# Mutations at an antibody interface with a DUF3192 protein

The antibody Fv covered a surface of a cyanobacterial DUF3192 domain-containing protein that combined basic and aliphatic helical residues, aromatic strand residues and an acidic loop.

Target sequence: MVAGGSVLALAALLISPNINPDQAQEAEAFTCIRQEQPKSLVSRDQVKKLLDTDLQAPKATVQEFLHAPYCVLSPGKTEAGLPAEREAYPLEFDPQTWLVVLYDGDRYVGYDFRFR

Starting Fv: VH: DVQLQESGPSLVKPSQTLSLTCSVTGDSITNNDWSWIRKFPGNRLEYMGFVLFGDIARYNPSLKSRISITRDTSKNQYYLDLNSVTTEDTATYYCANGDLEYWGQGTLVTVSA VL: DIVLTQSPATLSVTPGNSVSLSCRASQSVYNRLHWYQQKSHESPRLLIKYATQLESGIPSRFSGSGSGTDFTLSINSVETEDFGMYFCQQNSNSPWTFGGGTKLEIK

The two are predicted to dock like this:
Amino acid sequence: MVAGGSVLALAALLISPNINPDQAQEAEAFTCIRQEQPKSLVSRDQVKKLLDTDLQAPKATVQEFLHAPYCVLSPGKTEAGLPAEREAYPLEFDPQTWLVVLYDGDRYVGYDFRFR
Amino acid sequence: DVQLQESGPSLVKPSQTLSLTCSVTGDSITNNDWSWIRKFPGNRLEYMGFVLFGDIARYNPSLKSRISITRDTSKNQYYLDLNSVTTEDTATYYCANGDLEYWGQGTLVTVSA
Amino acid sequence: DIVLTQSPATLSVTPGNSVSLSCRASQSVYNRLHWYQQKSHESPRLLIKYATQLESGIPSRFSGSGSGTDFTLSINSVETEDFGMYFCQQNSNSPWTFGGGTKLEIK
């Protein structure tokens, strides 16, 4: 996102005539910028294991048990405001819910859940 | 073997909050997601929502402003709160695990003045 | 919301005969269609998950078929304990929804 939230509302008018900033932000939350594994799904056990994984664990360690993501989303931000890579995993038991894993470079820095 | 049991009031007045408890035995509630379902008179079933790991919940949009599903892992229980009830909320309420494989016995809640 | 339409609403059968129950989704639910039985004063009992997978402990006379929008629950040689309500349920799209049910009753 561009710095300055009020400017973002005006900048949305320059991006697309049919999309306001809130809709663009919601669409971006589920828009893959790169497809990885189209059949990727994560089980309850895999979600539980991620939640029990210490922050700063290597990305390779996380992907060992989550495997390849369904896709990569647009970057998020760390607490320091730096770009964080976001990898998305639909849940096997509820595929319209995505586990989103955040990485700062090579390090696991958080997770989130997104509901469609 | 996992067992679920609903408990709570059988009669609630309109405009009040309906509060139910599901007690789970045979497994830790931290190992699954947990659902509430209700069956109206006339055999219509409605999925209400669930609570997931990390206390994240997802609700049926028709109930979103009125419903809360929470859990207490120390008691191995999870809860339904449904605010501002009307007589149309009269139903048998069931708790169930995430795959809807294990169900409680159900508890009839009547909303009446 | 995805609407699941079950037919017939009531199905009368003599024990020993075979029946098929229909569930039609208003849009594709892929294979995320599940079948439940509910007898009077009992909780729903899962029979078939993911359209075709028989749940552990369910008799092999029950089977499921279909994908996308059209699904069938079949009961080969109905037994007296099989009478009751049958519901289909989808978990492809939020909110998850149930069909209106088919009542299986003795003829």

Numbering is sequential along each chain rather than by an antibody scheme, and Fv residues are labelled heavy or light. All structures and effects on binding described here were computed by a prediction model, and none was measured.

## 1. Heavy R58E

Heavy Arg58, in CDR-H2, formed a salt bridge with target Asp94 and lay against target Phe115. The glutamate mutant ranked far worse than the parent sequence and could not be placed reliably on the target. Reversing the charge probably turned attraction to Asp94 into repulsion.

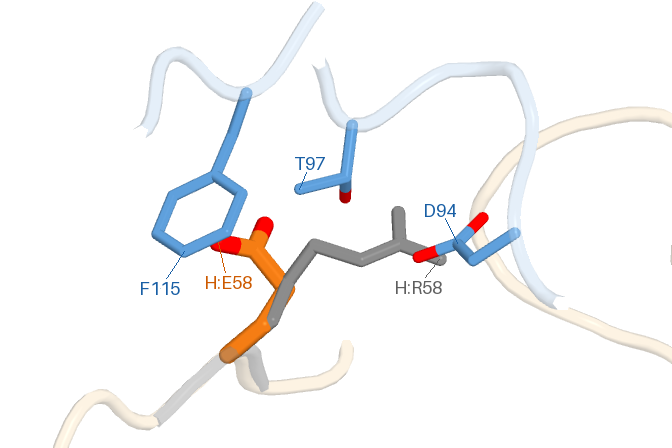
Heavy R58E overlaid on the parent pose, with the old side chain gray, the new one orange and target Asp94, Thr97 and Phe115 blue. In every panel, a dashed line is a polar contact in that particular model; the description keeps to bonds found in a majority of the models.

## 2. Light S94N

In CDR-L3, light Ser94 hydrogen-bonded through its backbone to target Gln96. With asparagine there, predicted affinity increased, and the mutant became the parent sequence. The backbone bond persisted, while heavy Arg58 added packing against target Asp94 and the heavy Gly98 backbone bonded to target Arg44. These distant adjustments may have helped, but the unchanged local contact did not explain the gain.

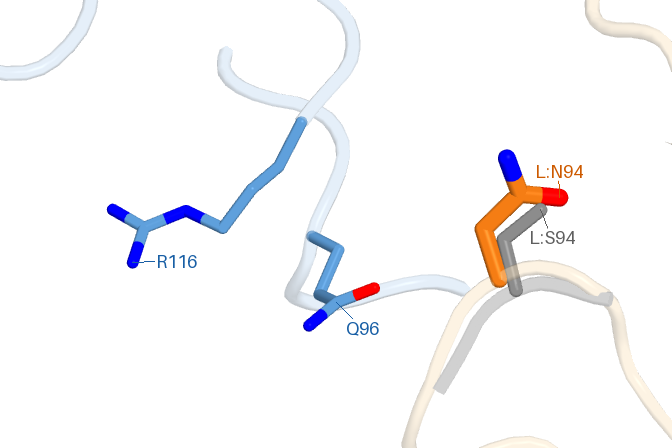
Light S94N beside target Gln96 and Arg116.

## 3. Heavy D99R

Arginine replaced heavy Asp99, a CDR-H3 residue that formed a salt bridge with target Arg44. The mutation was computed to be strongly unfavorable. No dependable binding orientation emerged, plausibly because a long, positive side chain now faced another arginine.

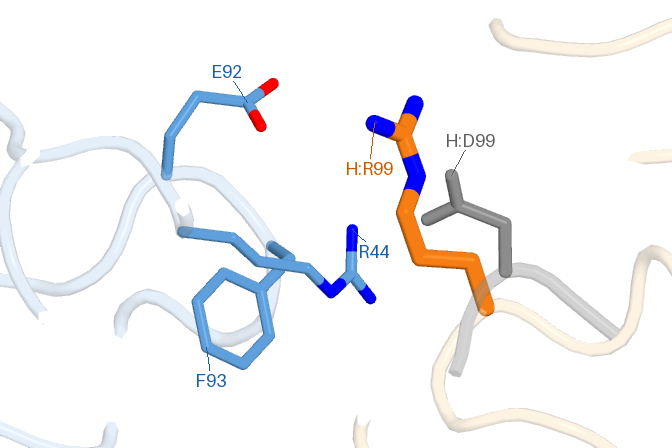
Heavy D99R overlaid on the parent pose, with target Arg44, Glu92 and Phe93.

## 4. Heavy R58T

In the current parent sequence, heavy Arg58 paired with target Asp94, contacted target Phe115 and hydrogen-bonded to target Thr97. Threonine in its place ranked far lower, and the arrangement of the complex became uncertain. Since both neutral and acidic replacements were costly, losing the arginine's charge and reach seemed sufficient to do the damage, even without repulsion.

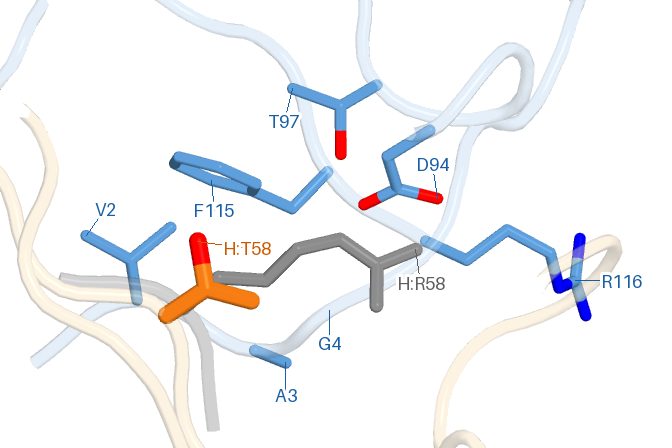
Heavy R58T with target residues including Asp94, Thr97 and Phe115.

## 5. Light N93V

Light Asn93 of CDR-L3, which rested against target Gln96, was changed to valine. Predicted affinity decreased. Valine only grazed Gln96, suggesting that a branched, nonpolar group fitted this polar neighbour less well. New hydrogen bonds from heavy Arg58 to target Gln96 and from light Arg32 to the target Phe93 backbone apparently did not compensate.

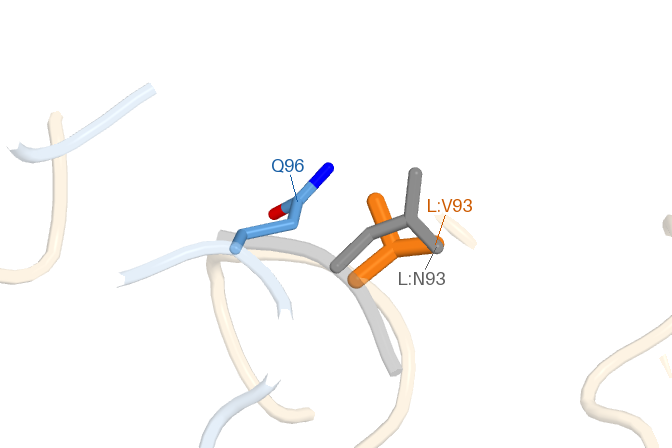
Light N93V next to target Gln96.

## 6. Heavy D33A

Heavy Asp33, in CDR-H1, made another salt bridge to target Arg44 and touched target Phe93. The alanine mutant ranked worse. The Fv was modelled in a different orientation, with heavy Ala33 just brushing target Ala11, so the carboxylate had probably helped to position the antibody.

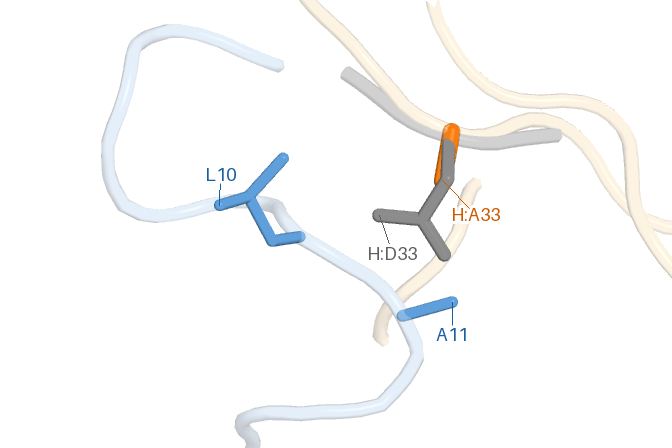
Heavy D33A with target Leu10 and Ala11, the parent overlaid on the mutant pose.

## 7. Heavy D99N

This mutation exchanged heavy Asp99, the CDR-H3 partner of target Arg44, for its neutral amide counterpart. It ranked lower than the parent sequence. A hydrogen bond to Arg44 replaced the salt bridge. The order of aspartate, then asparagine, then arginine pointed to a preference for negative charge that similar shape could not satisfy.

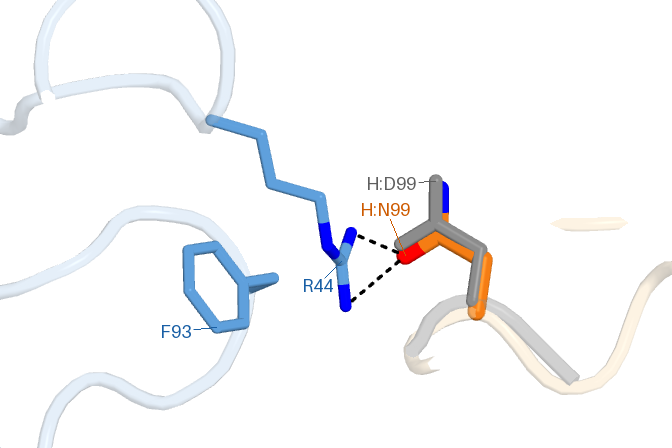
Heavy D99N with target Arg44 and Phe93, the parent overlaid on the mutant pose.

## 8. Light R32Y

In CDR-L1, light Arg32 hydrogen-bonded to the backbone of target Glu92 and leaned on target Pro95. Tyrosine left predicted affinity essentially unchanged and was not adopted. It kept the proline contact but lost the bond, while light Asn91 gained one to the target Phe93 backbone. These changes may have offset each other.

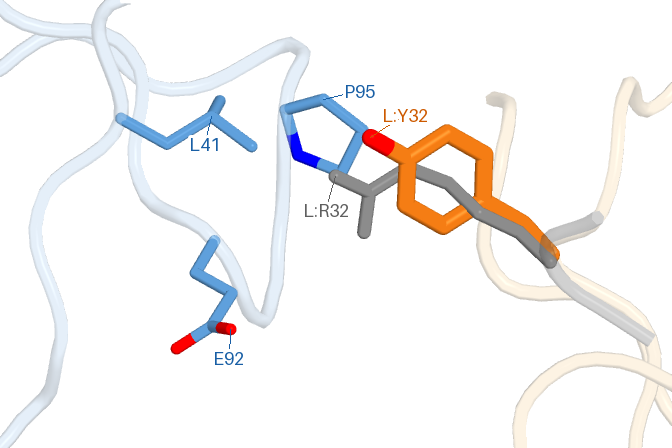
Light R32Y with target Leu41, Glu92 and Pro95, the parent overlaid on the mutant pose.

## 9. Heavy N31T

Threonine replaced heavy Asn31, which hydrogen-bonded from CDR-H1 to target Lys48. The change was computed to be unfavorable. Threonine touched the lysine without bonding to it, and heavy Arg58 lost its packing against target Asp94. The amide was probably better placed to accept a bond from lysine.

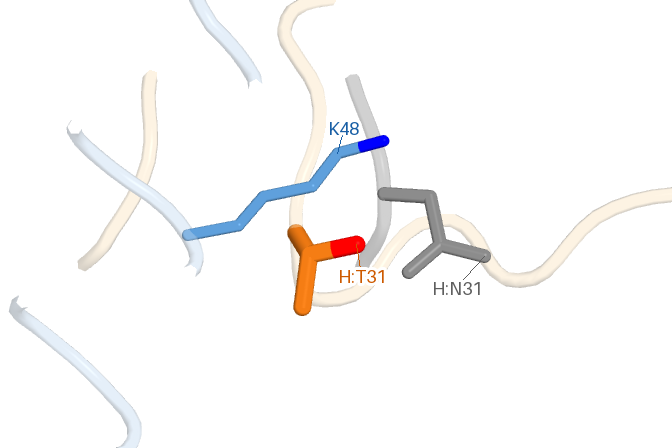
Heavy N31T with target Lys48, the parent overlaid on the mutant pose.

## 10. Heavy L52H

Heavy Leu52 of CDR-H2 sat against target Phe113. On mutation to histidine, predicted affinity decreased sharply. The ring contacted both target Phe93 and Phe113, and heavy Arg58 and light Arg32 gained hydrogen bonds, although heavy Gly98 lost its bond to target Arg44. The cost of burying a polar imidazole between phenylalanines likely outweighed the added contacts.

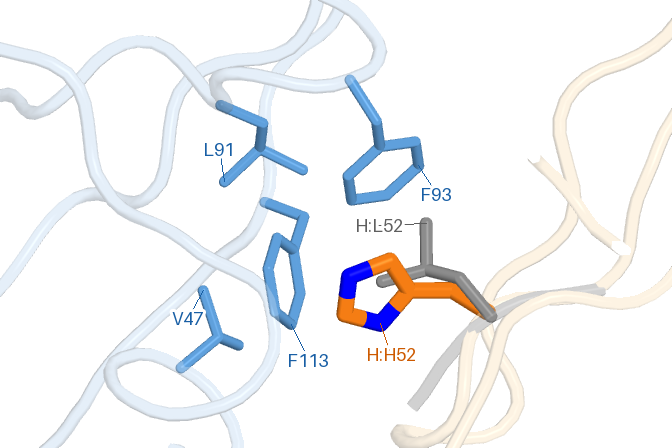
Heavy L52H with target Val47, Leu91, Phe93 and Phe113, the parent overlaid on the mutant pose.

## 11. Heavy N32Y

Heavy Asn32, a CDR-H1 residue hydrogen-bonded to target Arg44, was changed to tyrosine. This mutant ranked worse. Tyrosine lay against Arg44 without the bond, so either the lost polar contact or the added bulk could have been responsible.

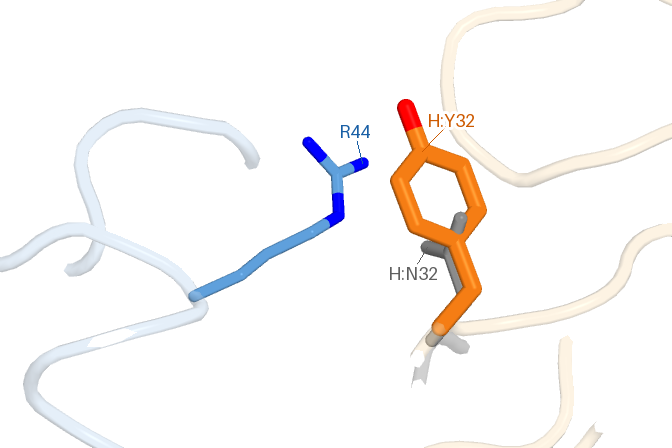
Heavy N32Y beside target Arg44.

## 12. Light N91A

Light Asn91, in CDR-L3, made only marginal contact with target Phe93 and Pro95. The alanine mutant ranked about level with the parent sequence, which was retained. Alanine was similarly peripheral, suggesting that this side chain contributed little. Elsewhere, heavy Arg58 bonded to target Gln96 and light Trp96 met target Phe93, while heavy Phe50 and Arg58 lost packing against target Asp94.

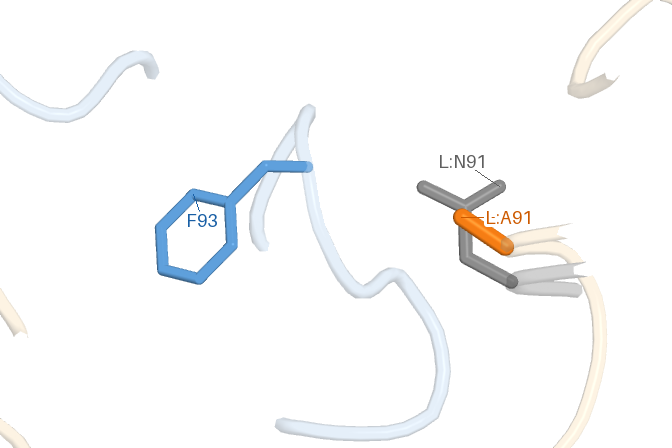
Light N91A near target Phe93.

## 13. Heavy G54V

Valine was introduced at heavy Gly54 in CDR-H2, which scarcely reached target Leu51 and Tyr111. The mutant ranked far higher and became the parent sequence, with light S94N carried forward.

Heavy Val54 settled against target Phe113. Heavy Phe50 and light Trp96 gained contact with target Phe93, whose backbone now bonded to light Arg32. In exchange, packing was lost between heavy Leu52 and target Phe113, heavy Phe53 and target Leu51, and heavy Arg58 and target Asp94. Valine probably covered hydrophobic surface that glycine had left open, and the accompanying rearrangement may have added to the benefit.

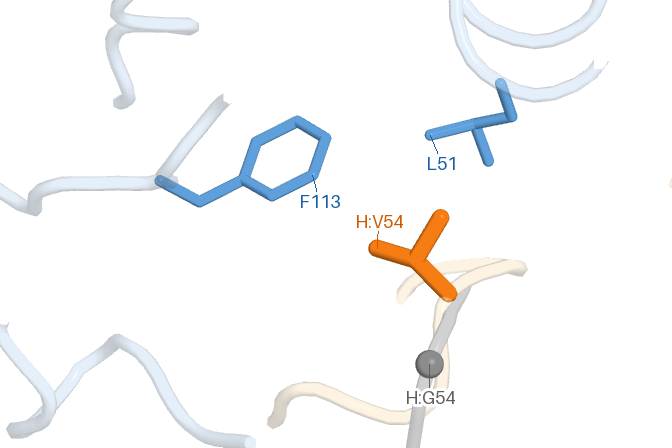
Heavy G54V with target Leu51 and Phe113, the parent overlaid on the mutant pose.

## 14. Heavy V54L

Heavy Val54, now against target Phe113, was enlarged to leucine. The mutation was computed to be unfavorable, and valine stayed. Leucine kept the Phe113 contact and also reached target Leu51, so contacts alone did not account for the decline. The space may suit a compact side chain better than a longer one.

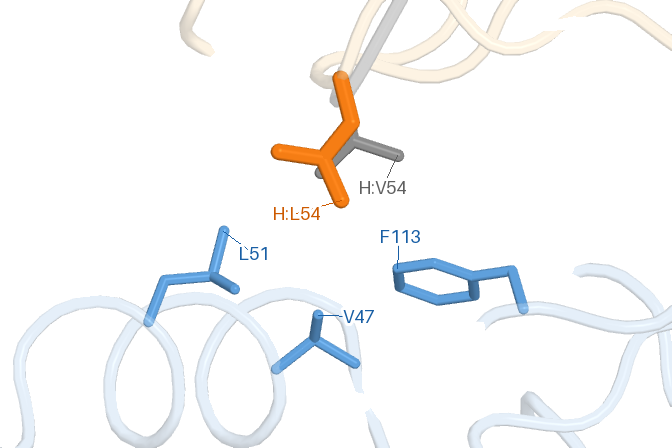
Heavy V54L among target Val47, Leu51 and Phe113.

## 15. Heavy N32S

Serine replaced heavy Asn32, still hydrogen-bonded to target Arg44. The ranking hardly moved, and the parent sequence was kept. Serine made only faint contact with Arg44, implying that the bond was dispensable and that the earlier tyrosine penalty more likely came from bulk.

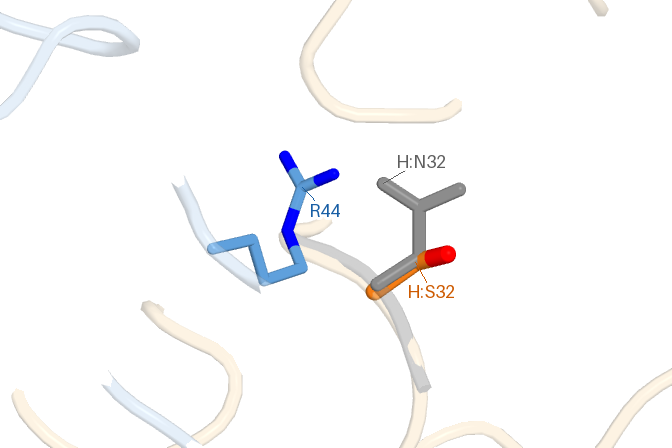
Heavy N32S beside target Arg44.

## The final design and the target's preferences

The best design combined light S94N with heavy G54V. It ranked far better than the starting Fv, and its interface was predicted with confidence.

Final Fv: VH: DVQLQESGPSLVKPSQTLSLTCSVTGDSITNNDWSWIRKFPGNRLEYMGFVLFVDIARYNPSLKSRISITRDTSKNQYYLDLNSVTTEDTATYYCANGDLEYWGQGTLVTVSA VL: DIVLTQSPATLSVTPGNSVSLSCRASQSVYNRLHWYQQKSHESPRLLIKYATQLESGIPSRFSGSGSGTDFTLSINSVETEDFGMYFCQQNSNNPWTFGGGTKLEIK

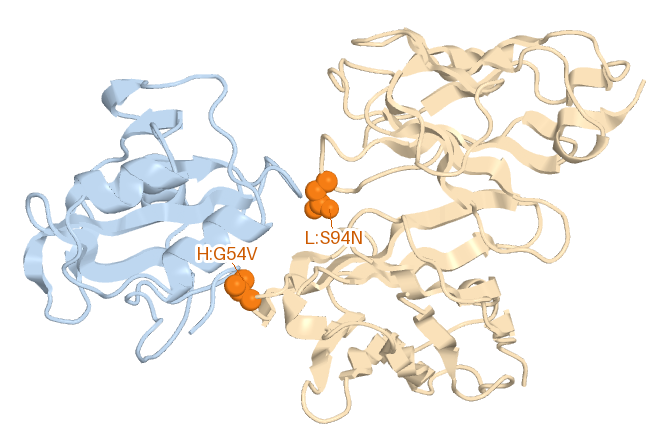
The final complex, with the target pale blue, the Fv pale orange and the side chains introduced by light S94N and heavy G54V as orange spheres.

The predictions favored complementary charges around a hydrophobic centre. Acidic side chains at heavy 33 and 99 met target Arg44, and the long, basic heavy Arg58 met target Asp94. Heavy Phe50, Leu52, Val54 and Ile56, with light Trp96, covered target Phe93, Phe113 and Phe115, while heavy Phe53 lay along the helical residues. Of these nonpolar positions, only heavy 52 and 54 were varied, and they preferred leucine and compact valine, respectively. Asparagine was favored at heavy 31, facing target Lys48, and at light 93 and 94, near target Gln96.

Light R32Y, light N91A and heavy N32S were each tolerated. The models argued against neutralizing or reversing the salt-bridging charges, placing polar histidine at heavy 52, adding a bulky ring at heavy 32, or lengthening valine to leucine at heavy 54.